The target is an RNase H type-1 domain-containing protein from Chenopodiaceae, possibly a single domain of it: MGSLRLFQAVSKGHFAARDAVFRNSPYDSASILAEASNAVMQYQLPEAQRLDSRVANIGRNPCGEADTVLQIAGSWHKRSMTGGAAWIMKDDRLQTIHGSCLQTSGVSALQMDALACLHGIKWAATHRLHNVSIYTGSRNLVELLQGSMPLDITLLWTIQEIRGQALLLNWCCVHKVSRSQFRQAQNAAIACRAGLLTPENF

The starting binder is a nanobody (VHH), numbered sequentially along its chain: QVQLQESGGGLVQPGGSLRLSCAASGSTSSIYFMGWYRQAPGKQRELVAAINTGGRISYADSVKGRFTISRDNAKNTVYLQMNSLKPEDTAVYYCTAFTASTLNEYWGQGTQVTVSS

Predicted complex (target, then binder):
Amino acid sequence: MGSLRLFQAVSKGHFAARDAVFRNSPYDSASILAEASNAVMQYQLPEAQRLDSRVANIGRNPCGEADTVLQIAGSWHKRSMTGGAAWIMKDDRLQTIHGSCLQTSGVSALQMDALACLHGIKWAATHRLHNVSIYTGSRNLVELLQGSMPLDITLLWTIQEIRGQALLLNWCCVHKVSRSQFRQAQNAAIACRAGLLTPENF
Amino acid sequence: QVQLQESGGGLVQPGGSLRLSCAASGSTSSIYFMGWYRQAPGKQRELVAAINTGGRISYADSVKGRFTISRDNAKNTVYLQMNSLKPEDTAVYYCTAFTASTLNEYWGQGTQVTVSS
Repeated sequence: MGSLRLFQAVSKGHFAARDAVFRNSPYDSASILAEASNAVMQYQLPEAQRLDSRVANIGRNPCGEADTVLQIAGSWHKRSMTGGAAWIMKDDRLQTIHGSCLQTSGVSALQMDALACLHGIKWAATHRLHNVSIYTGSRNLVELLQGSMPLDITLLWTIQEIRGQALLLNWCCVHKVSRSQFRQAQNAAIACRAGLLTPENF
Repeated sequence: QVQLQESGGGLVQPGGSLRLSCAASGSTSSIYFMGWYRQAPGKQRELVAAINTGGRISYADSVKGRFTISRDNAKNTVYLQMNSLKPEDTAVYYCTAFTASTLNEYWGQGTQVTVSS
């Protein structure tokens, strides 16, 4: 019952956006966004399951003790439309860091946070990490991944990719944390956006 | 591990110039960029200018064409030449350094720059 309604909501928004791009025709993006948002809002988790606004479980299984913590952050400069995304894992025993970053163009700070999440999950899967806690400073990203926030059409495909990649892990939870718990990723995202840090520095 | 020593702040009239300097010491081989942030009263710190080990430079839009960052590799020192200063440039300027292996950030104590007639 609930899975069918969520599938219909995602398919409707996904189809409309893809169709418009394929035809290269004008379309009412506000109408498409409204339809996608309304469809997602009709699929609601029970209130008790949504009370933890700090965590989104996006993987196959309930989250437990993490094998690794992956800090993520985005940075966006509105005037230039330039963004940076970073995903960082610290190895406290070796006092080293692992991960990478990406400089890109984008339309919002939330888009950069979502890209950091996507690339971070892909990076974790490539490194055979199975039980991953993701730390972000973005409450909006966590709420978006929970389905407790209207779906932004500019993020539809990225959110679908995040969920799809997270299902390749054993479990994956995204946590809203304080700045001290993701500061390295925040600094890396800013530096990467500015062209001062590149994947080669990792 | 990395220590930063700033100098060069002060009071200057609009249109004037100042040169800030920052010498890095300690484990400097791990630094991947150095630069300057500033913080005006009641505002968040913002990046002003930075230079990385490869010579790539970034400036805030508000200072492009007026400020110049440079590096003396022999002294592990960065400089910020600030020309055509405006009252809105008034802030505490912080030297910063960031290390690659730990992604740690290091900050100087800050130096006051005041642009006032």

All structures and binding effects here are computed predictions, not experimental measurements.

The first mutant, Ser58Ala in the binder's CDR2, scores below the starting design, which remains the template. Ser58 rests against target Leu196, and with alanine the complex cannot be placed reliably. The hydroxyl may matter, but there are no dependable new contacts to show how.

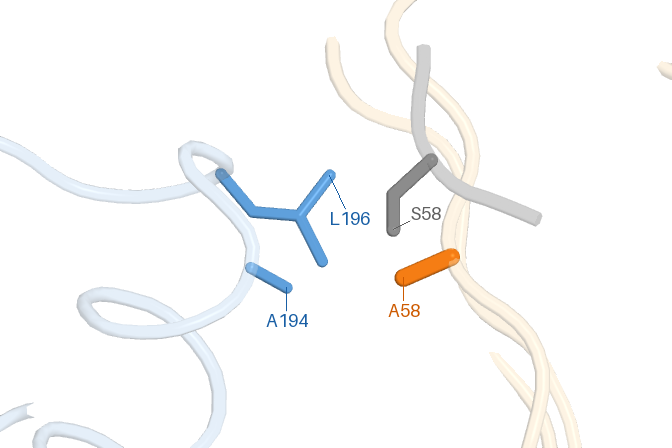
Ser58Ala beside target Ala194 and Leu196, with the old side chain gray, the new one orange and target residues blue. The close-ups each come from a single predicted structure, whose polar contacts are dashed; a bond that most other predictions lack is treated as absent in the text.

Glu105Asn, in CDR3, scores far above the template and takes its place. Glutamate forms a salt bridge with target Arg183 and a hydrogen bond with Asn187, and the shorter, neutral asparagine keeps only the latter. The binder also shifts: its Ser58 now hydrogen-bonds to the backbone of target Ala194, its Phe98 replaces Tyr32 against target Leu197, and its Asp61 loses a hydrogen bond to target His77. The new seating may be worth more than the lost salt bridge.

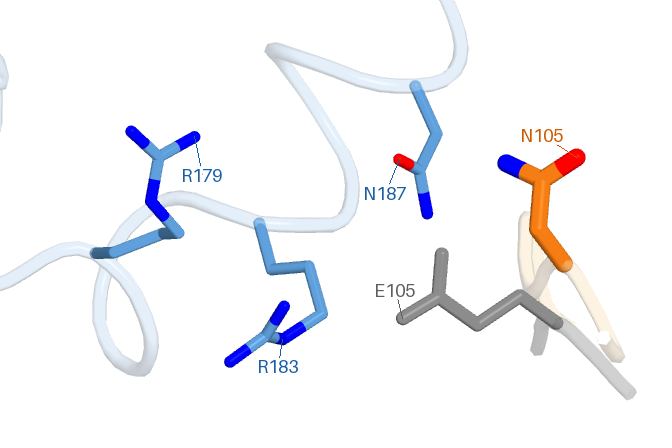
Glu105Asn with target Arg179, Arg183 and Asn187.

At the same position, Asn105Leu has a large negative predicted effect. Leucine still lies against target Asn187 but cannot hydrogen-bond to it, and binder Leu103 loses contact with target Ala188. Since leucine and asparagine are similar in shape, the polar amide is probably what suits this spot.

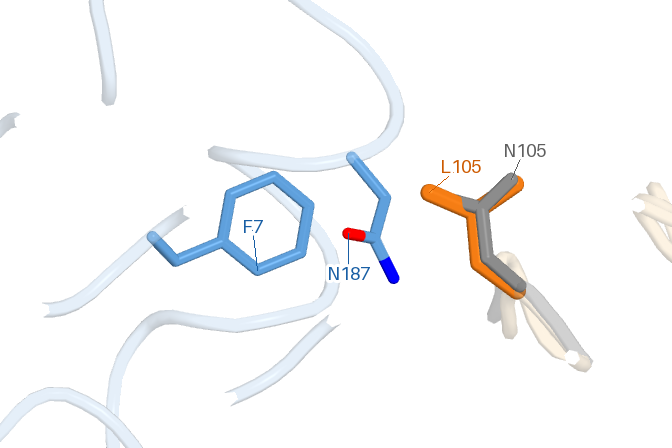
Asn105Leu with target Phe7 and Asn187, the old binder superimposed on the new pose.

Arg56Pro/Thr102Val/Asn104His is strongly disfavored by the calculation. The original residues only graze the target: Arg56 at the loop around Gly195, Thr102 at Ile97 and Gln184, and Asn104 at Gln184 and Asn187. The mutant has no reliable docked arrangement. Proline could distort CDR2 by restricting its backbone, but the three replacements cannot be separated.

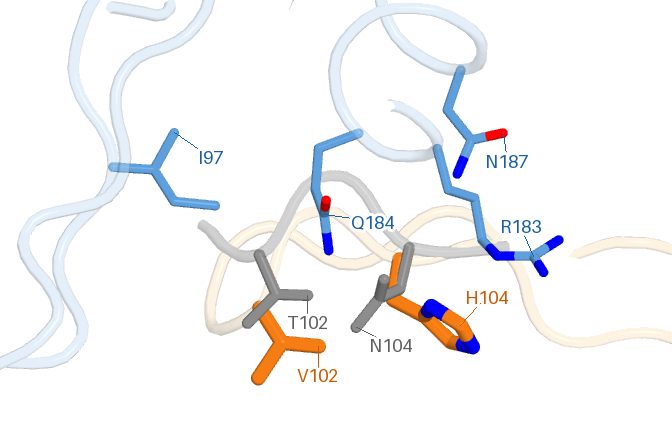
Thr102Val/Asn104His laid onto the template's pose, with target Ile97, Arg183, Gln184 and Asn187.

Leu103Phe, in CDR3, scores far below the template. Leucine nestles among target Ile88, Ile97, Gln184 and Ala188, where strand and helix residues meet, and its backbone hydrogen-bonds to Asn187. Phenylalanine keeps all of this and also reaches target Leu197 and Phe202. The contacts do not explain the drop, although the rigid ring may fit less comfortably.

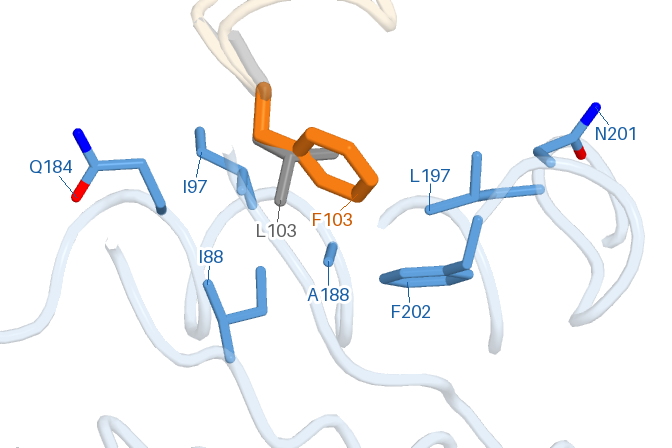
Leu103Phe among target Ile88, Ile97, Gln184, Ala188, Leu197 and Phe202.

For Tyr32Lys/Phe33Met/Ile51Val, the predicted effect is strongly negative. In the template's CDR1, Tyr32 packs against and hydrogen-bonds to target Asn201, while Phe33 covers target Ala191 and Leu196. Binder Ile51 hardly reaches Leu196. The mutant's placement is uncertain, plausibly because both aromatic rings disappear at once.

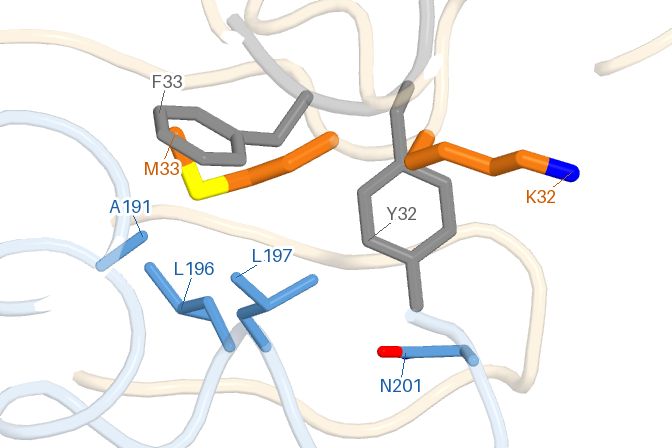
Tyr32Lys/Phe33Met with target Ala191, Leu196, Leu197 and Asn201.

Phe33Tyr/Ile51Arg/Thr102Asn scores about level with the template and is not carried forward. Tyr33 keeps the contact with target Leu196 but loses Ala191, and Arg51 stays peripheral. The backbone of Asn102 gains a hydrogen bond to target Gln184, and binder Tyr32 gains one to the Leu196 backbone. These gains and losses may cancel.

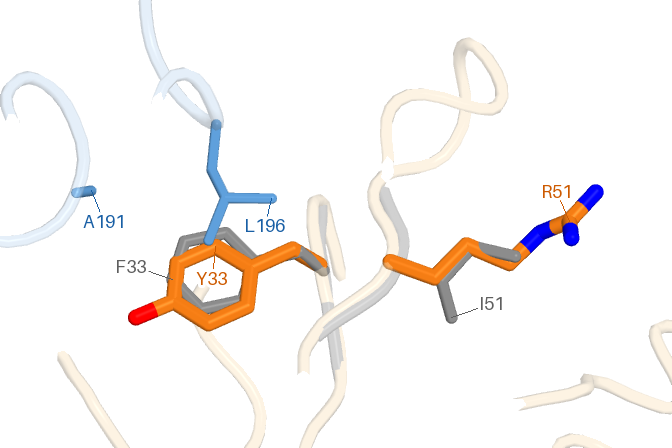
Phe33Tyr/Ile51Arg with target Ala191 and Leu196.

The calculation strongly disfavors Ser58Gln/Leu103Tyr. Both positions leave their former partners as the binder moves to another surface. Gln58 meets target Ile153 instead of Ala194 and Leu196, while Tyr103 trades the target's Ile88 and Ile97 patch for Leu115, Leu118, His119, Lys122 and Trp157. The move suggests that the original site accommodates this larger pair poorly.

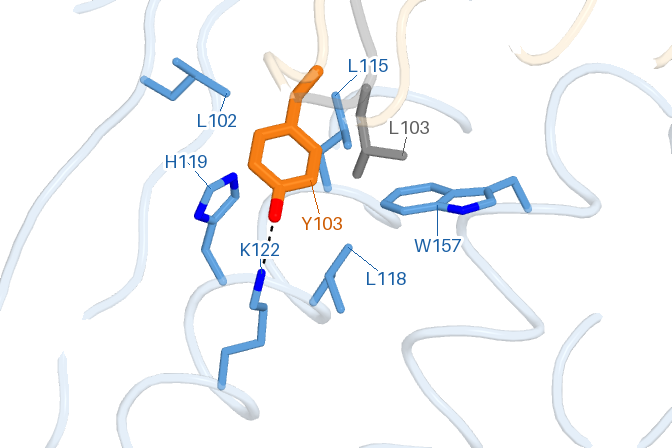
Leu103Tyr with target Leu115, Leu118, His119, Lys122 and Trp157, the old binder superimposed on the new pose.

Tyr32His/Asn52Met/Ser58Leu scores far below the template. Histidine preserves the contacts with target Asn201. In CDR2, however, Asn52 and Ser58 hydrogen-bond to the target backbone at Leu196 and Ala194 respectively, whereas methionine and leucine merely lean on Leu196. Losing these bonds is a likely cost, and binder Leu103 also loses target Ile97 and Ala188. New contacts from framework Gln44 apparently do not compensate.

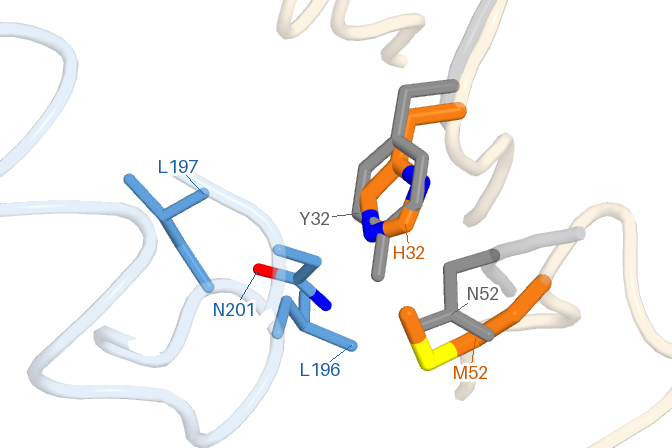
Tyr32His/Asn52Met with target Leu196, Leu197 and Asn201.

The predicted effect of Phe33Trp is large and negative. Phenylalanine sits on target Ala191 and Leu196, but with tryptophan no trustworthy pose emerges. Because tyrosine is tolerated here in an earlier combination, the double ring is probably too bulky.

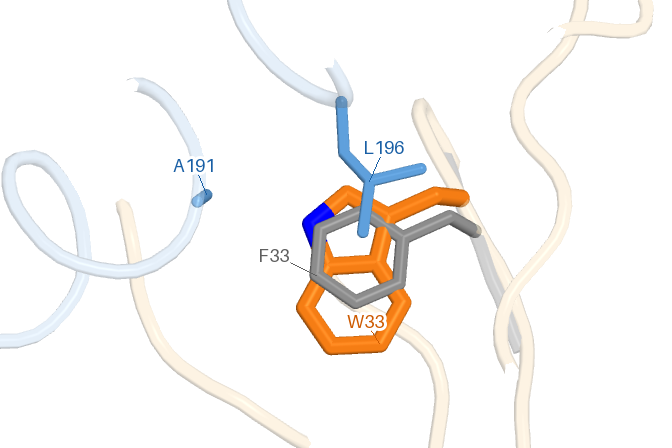
Phe33Trp with target Ala191 and Leu196.

Ala100Leu/Ser101Arg, in CDR3, is favored by the calculation and becomes the template. Alanine only brushes target Leu197, whereas the longer leucine packs against Asn201. Position 101 stays in marginal contact with target Ile97. Elsewhere, binder Arg56 gains a hydrogen bond to the backbone of target Gly195, and Leu103 loses target Ala188. Leucine's added reach is a plausible contributor, though neither replacement is tested alone.

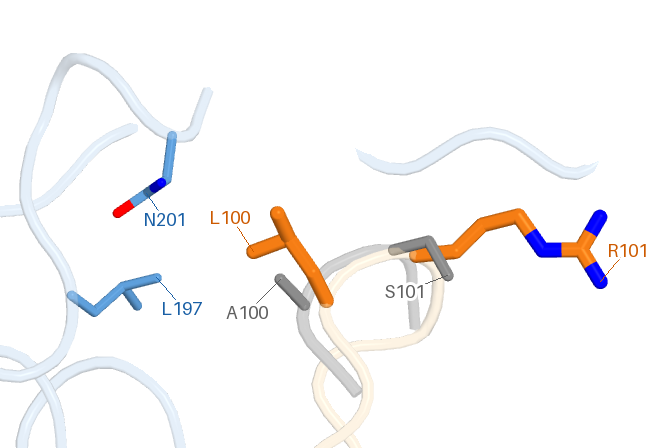
Ala100Leu/Ser101Arg with target Leu197 and Asn201.

Phe33Tyr/Thr99Val/Asn104Asp scores above the template, and all three replacements are carried forward. Where Asn104 makes only glancing contacts, the negatively charged aspartate forms a salt bridge with target Arg183 and a hydrogen bond with Gln184. Tyr33 again keeps target Leu196 and gives up Ala191, while binder Tyr32 bonds to the Leu196 backbone. Position 99 has no lasting contact before or after. The new charge pair is the likeliest explanation, but its effect is not isolated.

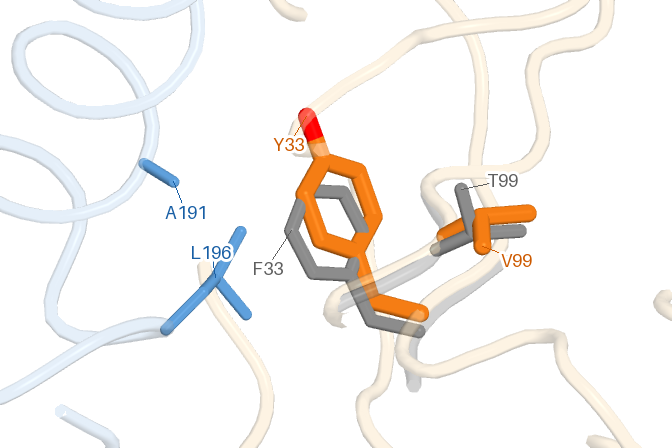
Phe33Tyr/Thr99Val with target Ala191 and Leu196.

Leu100Thr/Asn105Arg has a strongly negative predicted effect. The shorter threonine gives up the packing on target Asn201. Asn105 only skims target Asn187 in this template, and arginine finds no firm partner either. Binder Asn52 also loses its bond to the backbone of target Leu196. Lost contacts and a positive charge near target Arg183 could both contribute.

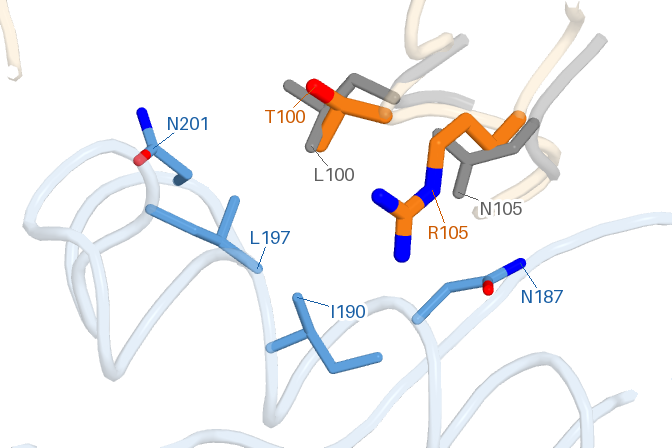
Leu100Thr/Asn105Arg with target Asn187, Ile190, Leu197 and Asn201.

Tyr32Asn/Leu100Tyr is disfavored relative to the template. Asn32 retains the hydrogen bond to the backbone of target Leu196 but no longer engages Asn201, and Tyr100 fails to reproduce leucine's packing there. Binder Ser58 also loses its bond to target Ala194. Leaving Asn201 without either close partner may account for the decline.

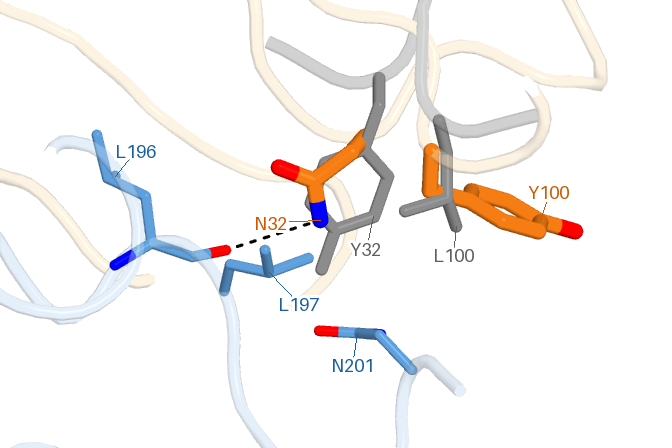
Tyr32Asn/Leu100Tyr with target Leu196, Leu197 and Asn201.

Ala50Ile/Ser58Phe/Asp104Asn scores far below the template. Ala50 and Ser58 are small residues lying against target Leu196, and Asp104 pairs with target Arg183. The mutant cannot be positioned with confidence. Crowding at the target loop, loss of the serine's hydrogen bond and removal of the charge are all possible causes.

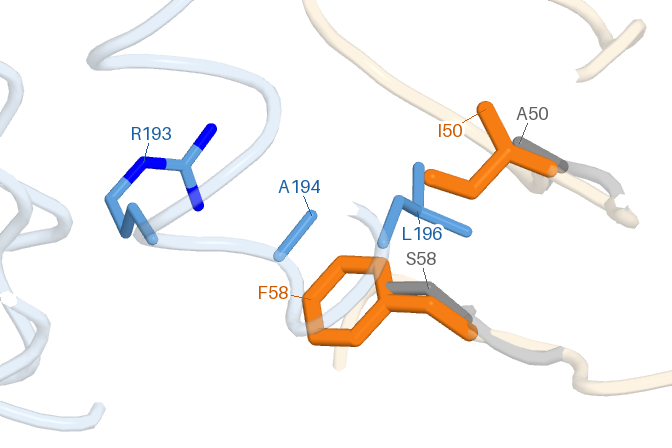
Ala50Ile/Ser58Phe laid onto the template's pose, with target Arg193, Ala194 and Leu196.

With Tyr32Thr/Phe98Asn, the predicted effect is large and negative. Tyr32 engages target Leu196 and Asn201, and Phe98 lies against target Asn187, but neither smaller replacement holds a stable contact. Binder Ser58 again loses its bond to target Ala194. The rings probably provide reach and surface that short polar side chains lack.

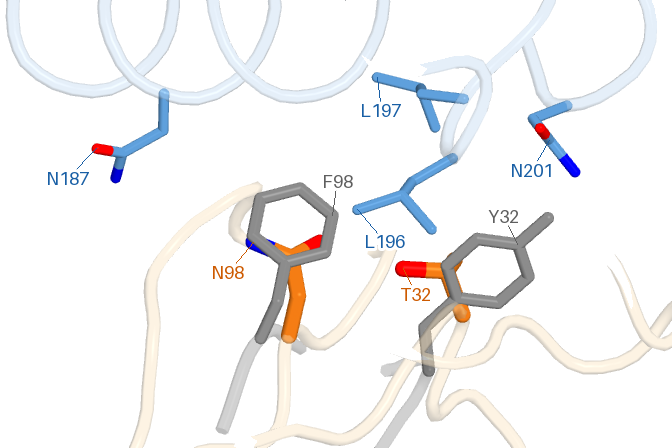
Tyr32Thr/Phe98Asn with target Asn187, Leu196, Leu197 and Asn201.

The best design overall, Phe33Tyr/Thr99Val/Ala100Leu/Ser101Arg/Asn104Asp/Glu105Asn, scores far above the start and has a confidently predicted interface: QVQLQESGGGLVQPGGSLRLSCAASGSTSSIYYMGWYRQAPGKQRELVAAINTGGRISYADSVKGRFTISRDNAKNTVYLQMNSLKPEDTAVYYCTAFVLRTLDNYWGQGTQVTVSS

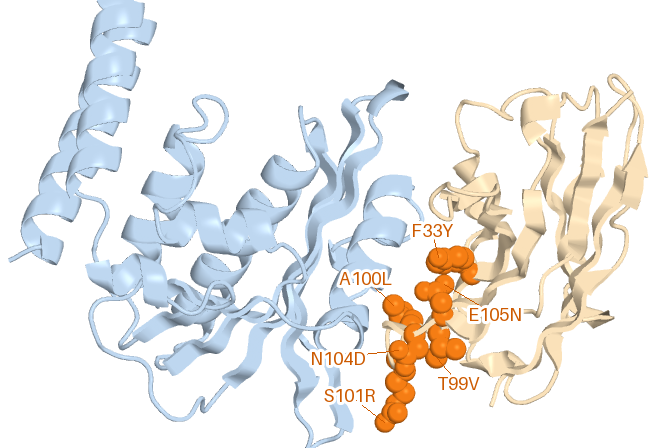
The final complex, with the target pale blue, the binder pale orange and side chains that differ from the start as orange spheres.

The predictions favor a binder that holds the target's stretch from Ala194 to Asn201 by packing around Leu196 and hydrogen-bonding to the backbone. In the binder, this calls for small polar Asn52 and Ser58, compact Ala50, and Arg56 reaching target Gly195. Position 33 suits phenylalanine or tyrosine, while Tyr32 and Leu100 are long enough to meet target Asn201. Much of this evidence comes from combined replacements, so individual contributions remain uncertain.

Along the target helix bearing Arg183 and Asn187, the favored CDR3 has aromatic Phe98, acidic Asp104 and a short, neutral amide at 105, with Leu103 tucked against target Ile88 and Ile97. The predictions argue against aromatic rings at binder position 103, tryptophan at 33, and leucine or glutamate at 105. Every mutant that replaces Tyr32 or Ser58 is also disfavored, so both are best retained.